The starting design is a 63-residue minibinder against an N-acetyltransferase domain-containing protein from Agaricineae. The structures and outcomes described here all come from computation, and none has been measured.

Target sequence: MPHIEDNGQDVLILKISSQNTVDLRHSVLWPDMPREHVVLPEDAHGMHYGAFLPRTNQPVAVISLFRAPIPIGVLAERQTSPDGSYPPMVGEDTVRFRKFACNPQYQGRGIGTQLLRYALSMARSELGVTIAWCDARRATQEWYAKRGFVPFGDTFFKGPVEYVRMKLDLDASVDVPRKPRTRVEDV

Starting design: LPPIEEGILTMTSEGKIVTVDLKIRIVDGRIILPSFKIDQPPTKELVDEVKRRLRNNGVEVKD

Predicted starting complex, target first:
């Protein structure tokens, strides 16, 4: 590979503090709102991840995960248990991700996909969840669909932006392994 | 002592994607690496390359 350099393709993904997500959340998702608009009350109980490139000391992509049930009204309109009752809606089986943001200068390089896969793999391993879901901006629906997510419920608006809920069955996905570690030993 | 955190480095080496699971500590903004595991058999050459890549990503790696 005489023409290709290795250094530009390294991606480091780390768990980070919620404070370390705020700059990118703000600049990418809600740049015209006050910074406090992107801070979530549940951040203290979330799992937060950042993706880093060489020579960056700030993440180029961030994602936050929370145990949160799918809204009952959406599920109640679509199905019930075989015995006619509503399925239980507990956060034990589902993880919600929010504030998924990638620096536009680095979009299209697979960084967002790597970050999402790692974060969901960690949620599978540490929380035992079987379903991941999010409120996706409508314009990103195809991006999620290519990654195995399916839409559910009606579209809705947050301010001027249209959203659709998307979910992924983690037990059926080949792209989100149950364990992120390998079995190969090293120093 | 700060707690051990988990992370991952994805890198390309000789045209193959290599995944490295990390155990790190963050001390005063410094990322210190107590241990790591590679998703392939760890030859000396691969281990040395992984250490170099980790240092290039701001991770302090001994030796």
């Amino acid at each position: 590979m005489p023409h290709i350099e290795d250094n530009g393709q390294d991606v480091l993904i780390l768990k980070i503090s919620s404070q370390n997500t705020v700059d990118l959340r703000h600049s990418v998702l809600w740049p015209d709102m006050p910074r406090e608009h992107v801070v979530l009350p549940e951040d203290a109980h979330g799992m937060h991840y950042g993706a880093f490139l060489p020579r960056t000391n700030q993440p180029v992509a961030v994602i936050s995960l929370f145990r949160a049930p799918i809204p009952i009204g959406v599920l109640a309109e679509r199905q019930t248990s075989p015995d006619g009752s509503y399925p239980p809606m507990v956060g034990e089986d589902t993880v919600r991700f929010r504030k998924f943001a990638c620096n536009p200068q680095y979009q299209g390089r697979g960084i967002g996909t790597q970050l999402l896969r790692y974060a969901l793999s960690m949620a599978r391993s540490e929380l035992g969840v079987t379903i991941a879901w999010c409120d996706a901006r409508r314009a990103t629906q195809e991006w999620y669909a290519k990654r195995g997510f399916v839409p559910f419920g009606d579209t809705f608006f947050k301010g001027p932006v249209e959203y659709v809920r998307m979910k992924l069955d983690l037990d059926a996905s080949v792209d989100v392994p149950r364990k992120p570690r390998t079995r190969v030993e090293d120093v | 002592l700060p707690p051990i955190e988990e992370g991952i480095l994805t890198m390309t080496s000789e045209g193959k994607i290599v995944t490295v699971d990390l155990k790190i500590r963050i001390v005063d903004g410094r990322i210190i690496l107590p241990s790591f595991k590679i998703d392939q058999p760890p030859t000396k050459e691969l281990v040395d390359e992984v250490k170099r890549r980790l240092r290039n990503n701001g991770v302090e790696v001994k030796d």

The binder's first strand pairs with a target strand, with I8 and T10 forming backbone hydrogen bonds to target I13 and V11. Along this strand, L9 rests on target L12, while E6, I8 and T10 reach target helix residues M122, Y118 and Q114, respectively. From the binder's helix, R53 forms a salt bridge with target D10, and N57 lies against target L12 and P54.

The first mutant combines E5Y and L9Q. E5 grazes target K15, and L9 rests on target L12. Predicted affinity decreases sharply, and no reliable binding mode emerges. A polar glutamine may be a poor partner for the target leucine, though E5Y could also contribute.

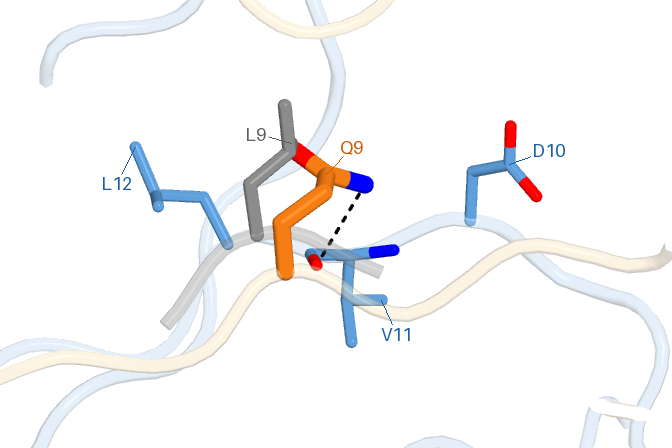
L9Q near target D10, V11 and L12, with the old side chain gray, the new one orange and the target's residues blue. In every panel, a dashed line is a polar contact in that particular model; the text counts only contacts that most of the models share.

The next carries L9A, F36H and K51N. L9 contacts target L12, F36 brushes target D186 and V187, and K51 has no consistent partner. The set is predicted to impair binding severely, again leaving the binder's placement uncertain. Both mutants remove L9, which suggests that its hydrophobic bulk matters, although neither isolates it.

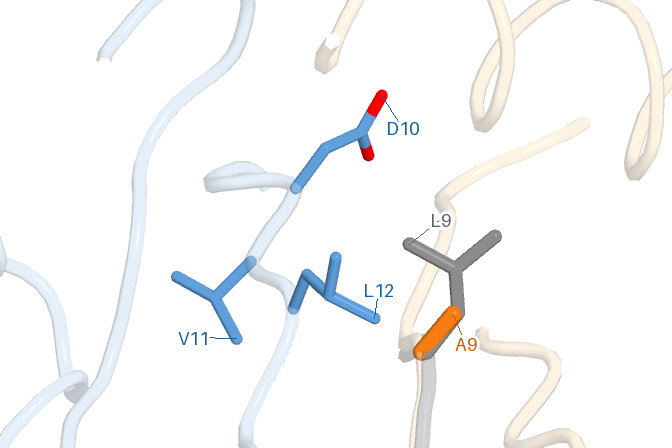
L9A near target D10, V11 and L12.

I31E, I38A and N56E replace residues that only skim the target, at L14, at T182 and V184, and at P54 and R55, respectively. The modelled interaction gets weaker. E56 gains a salt bridge with target R55, but the binder shifts and T10 loses its hydrogen bond to target Q114. Removing two isoleucines may disturb the binder's own packing.

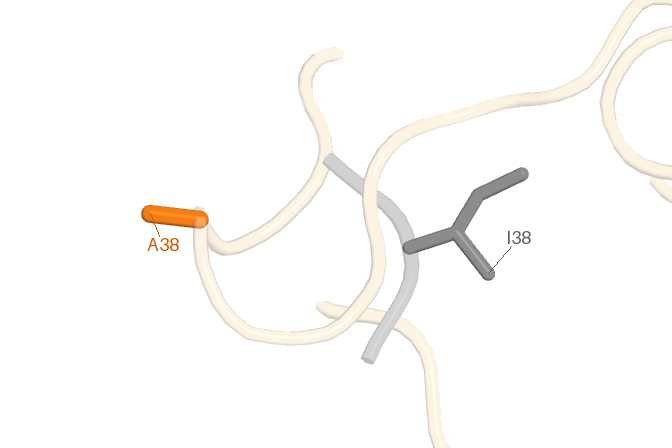
I38A, with the old binder laid onto the new pose and no target residue close enough to draw.

I8L and I17Q come next. I8 pairs with target I13 and lies against both I13 and Y118, while I17 has no lasting contact. Predicted affinity increases, and this mutant becomes the running best. L8 keeps the same contacts, Q17 grazes target Q114, and binder I24 leaves target L14. Leucine may fit the hydrophobic patch better, but the contacts do not explain the gain.

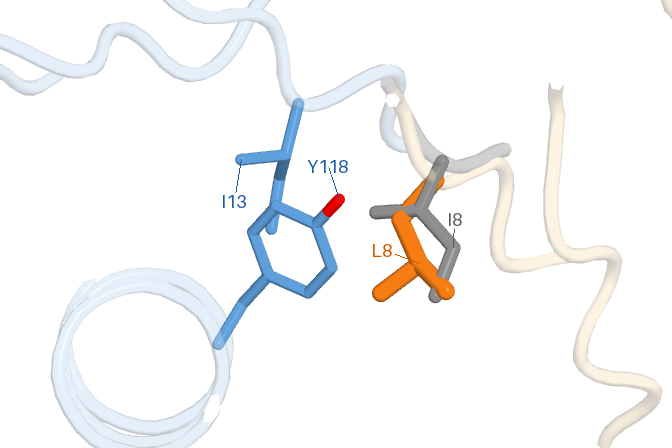
I8L near target I13 and Y118.

On this background, G7L and T10Q alter the pairing strand. G7 hydrogen-bonds through its backbone to target Y118, and T10 engages target V11 and Q114. The modelled interaction gets much weaker, with no dependable pose. Either longer side chain could crowd the paired strands.

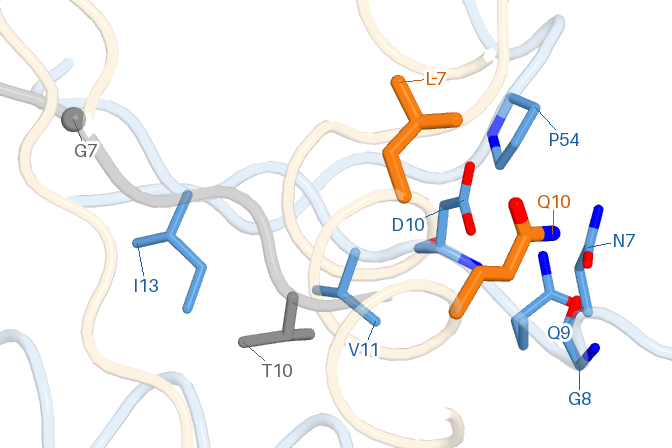
T10Q and G7L, laid onto the earlier design's pose, with target Q9, D10, V11, I13 and nearby residues.

E5R and P42T replace a glutamate that brushes target K15 and a loop proline resting on target E185. The pair is predicted to impair binding. R5 finds no regular partner, and T42 only skims E185. Lost proline packing or rigidity may be responsible, as may a positive charge near the target lysine.

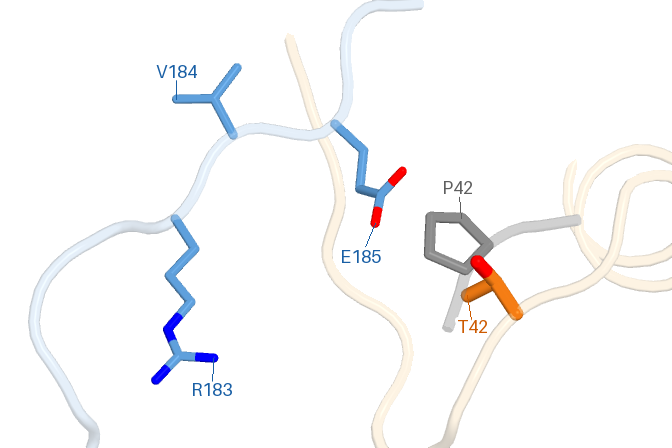
P42T near target R183, V184 and E185.

E6P, G7A and T10I are made together. E6 contacts target M122 and forms a salt bridge with target K179, G7 bonds to target Y118, and T10 engages target V11 and Q114. Predicted affinity decreases steeply, and the binder has no reliable placement. Three simultaneous changes may overtax this strand, but no single cause can be assigned.

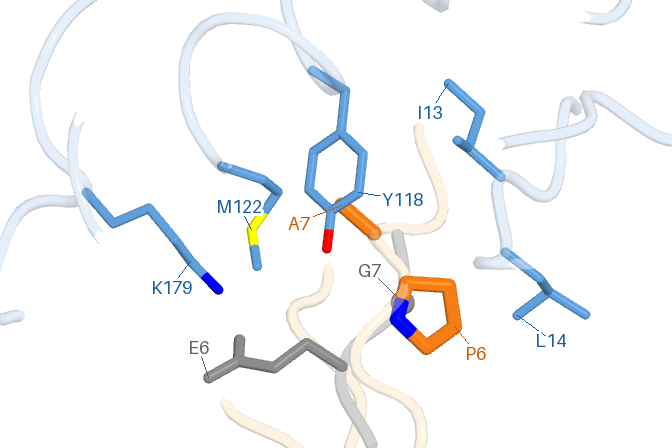
E6P and G7A, laid onto the earlier design's pose, with target I13, L14, Y118, M122 and K179.

E5S and R53K affect the light contact with target K15 and the salt bridge with target D10. Predicted affinity is essentially unchanged, and the running best stands. S5 has no consistent contact, while K53 preserves the bridge, suggesting that either positive side chain can serve.

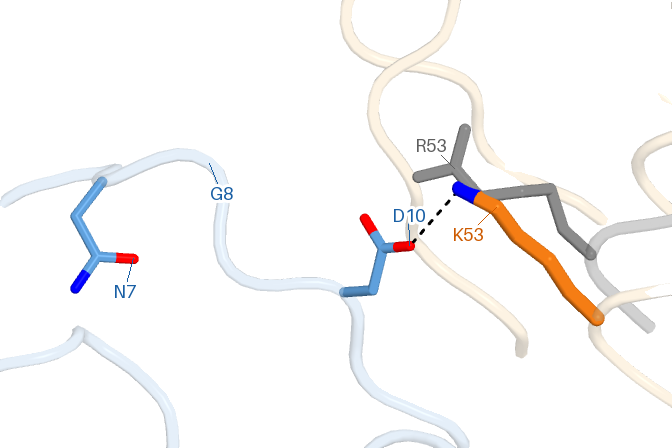
R53K near target N7, G8 and D10.

G7Y and N57D change the glycine bonded to target Y118 and an asparagine that, in the running best, hydrogen-bonds to target D10. The modelled interaction gets far weaker and yields no trustworthy pose. Tyrosine may be too bulky here, and D57 would set a negative charge beside the target aspartate.

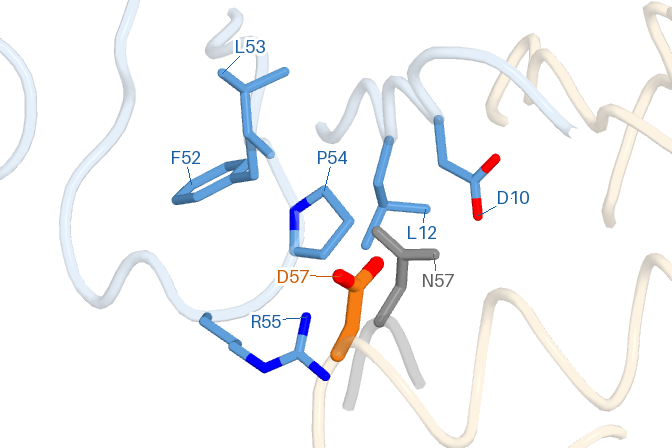
N57D, laid onto the earlier design's pose, with target D10, L12, P54 and nearby residues.

Another mutant joins L8A, S35L and K37Q. L8 lies against target I13 and Y118, S35 against target D186, and K37 against target V184. Predicted affinity decreases. L35 now meets V184, and Q37 grazes target R181 and T182. A8 keeps the backbone pairing and the Y118 contact but no longer packs against I13, a plausible source of the loss.

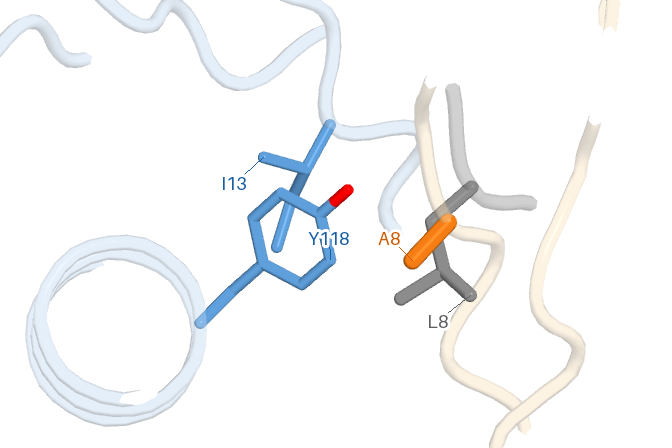
L8A near target I13 and Y118.

G7I and K37Y replace the glycine bonded to target Y118 and the lysine resting on target V184. They are predicted to impair binding greatly, and no convincing pose remains. Leucine, tyrosine and isoleucine at position 7 have each accompanied this result, pointing to limited room, though always alongside another substitution.

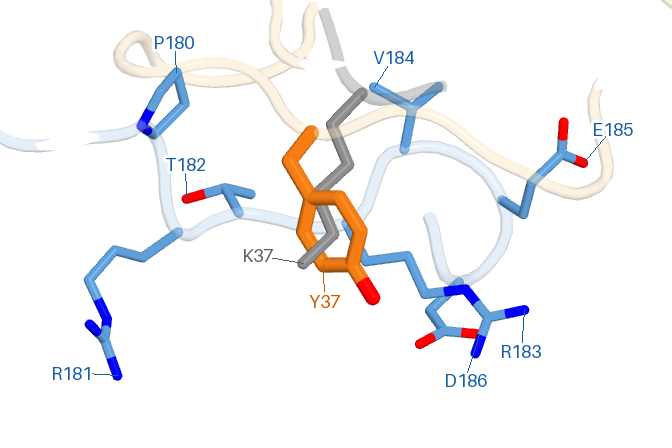
K37Y near target residues P180 to D186.

E6Y, I26R and F36M follow. E6 contacts target M122 and K179, I26 has no stable partner, and F36 rests on target V187. The modelled interaction gets stronger, making this the running best. Y6 keeps the M122 contact without the salt bridge, R26 hydrogen-bonds to the backbone of target K15, and M36 has no regular target contact. The new bond may help, as may an uncharged ring beside methionine and near acidic target E126.

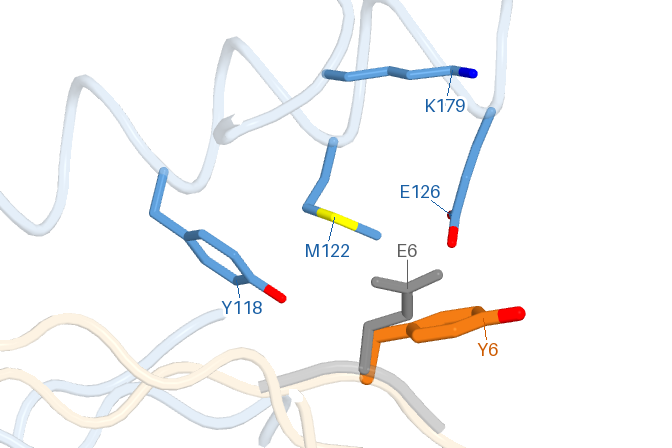
E6Y near target Y118, M122, E126 and K179.

T10I and D21H are applied to that design. T10 engages target V11 and Q114, and D21 forms a salt bridge with target R181. Predicted affinity decreases sharply. The binder shifts, bringing I10 to target I4 and H21 to target Y118 and M122, while G7 replaces L8 in pairing with target I13. Losing the salt bridge may help the strand slip out of register.

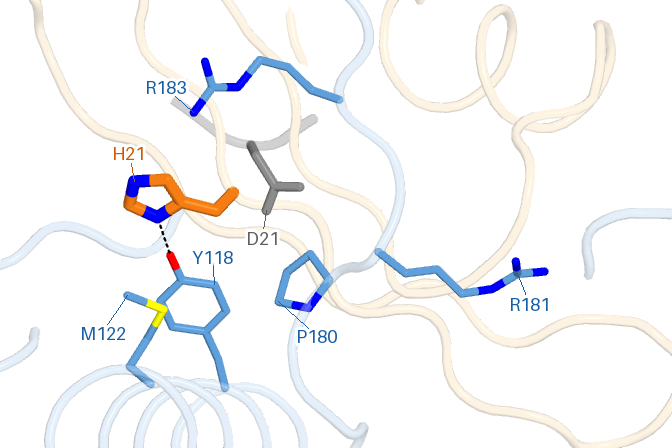
D21H near target Y118, M122, P180, R181 and R183.

Y6P, T10I and M11I alter residues that touch target M122, target V11 and Q114, and, faintly, target D10. The modelled interaction holds about level, so none is kept. P6 still meets M122, and I11 brushes target Q9 and D10. I10 retains the V11 pairing and Q114 packing without the side-chain hydrogen bond. That bond thus seems dispensable here, casting more suspicion on D21H in the preceding mutant.

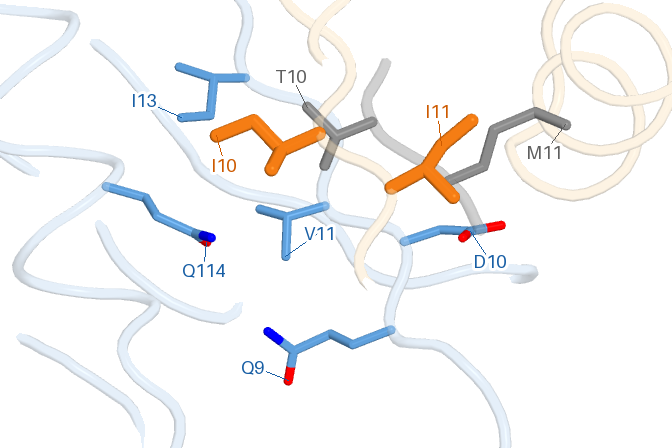
T10I and M11I near target Q9, D10, V11, I13 and Q114.

L8A is next paired with K37Y. L8 contacts target I13 and Y118, while K37 now only skims target R181. The pair is predicted to impair binding. Y37 settles against target P180 and R183, but A8 again loses its packing against I13, suggesting that alanine is too short. That a pose survives with Y37 also hints that G7I drove the earlier collapse.

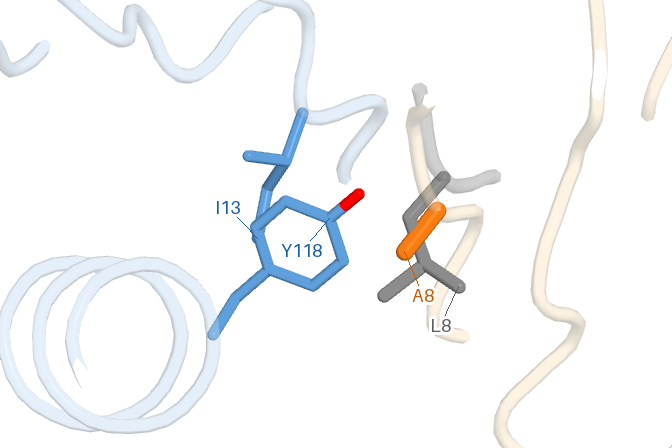
L8A near target I13 and Y118.

Y6P, G7A and M11I change the contact with target M122, the glycine bonded to target Y118 and the slight contact with target D10. Predicted affinity stays about the same, and the running best is retained. P6 meets M122, I11 rests on D10, and A7 keeps the Y118 bond while touching target L14. A methyl group apparently fits at position 7 in this background.

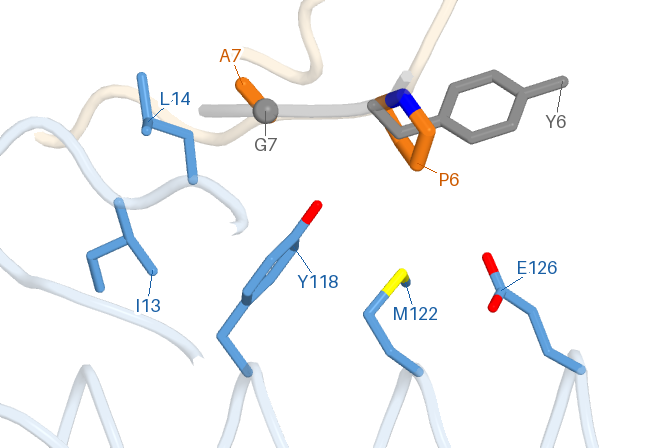
Y6P and G7A near target I13, L14, Y118, M122 and E126.

The best design overall carries E6Y, I8L, I17Q, I26R and F36M. Its predicted affinity is far higher than that of the starting design, and its interface is modelled with confidence.

Final design: LPPIEYGLLTMTSEGKQVTVDLKIRRVDGRIILPSMKIDQPPTKELVDEVKRRLRNNGVEVKD

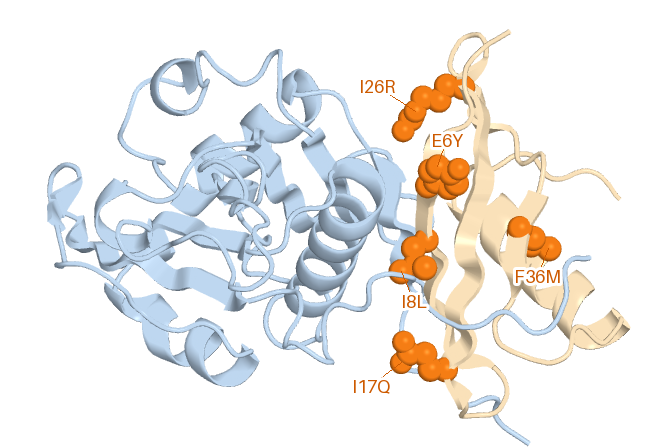
The whole final complex, with the target pale blue, the binder pale orange and side chains that differ from the start as orange spheres.

For this target, the predictions favor a binder strand paired with target V11 and I13, with a small residue at binder position 7 and leucines at 8 and 9 covering target I13, Y118 and L12. Position 6 can meet target M122 with tyrosine or proline. At position 10, threonine suits target Q114, with isoleucine tolerated in one combination. Around the strand, they favor arginine or lysine at 53 and a neutral asparagine at 57 near target D10, aspartate at 21 facing target R181, and arginine at 26 reaching the backbone of target K15. They disfavor bulk at 7, alanine at 8, a small or polar residue at 9, and a negative charge at 57. Because every mutant combines substitutions, each of these preferences remains an inference.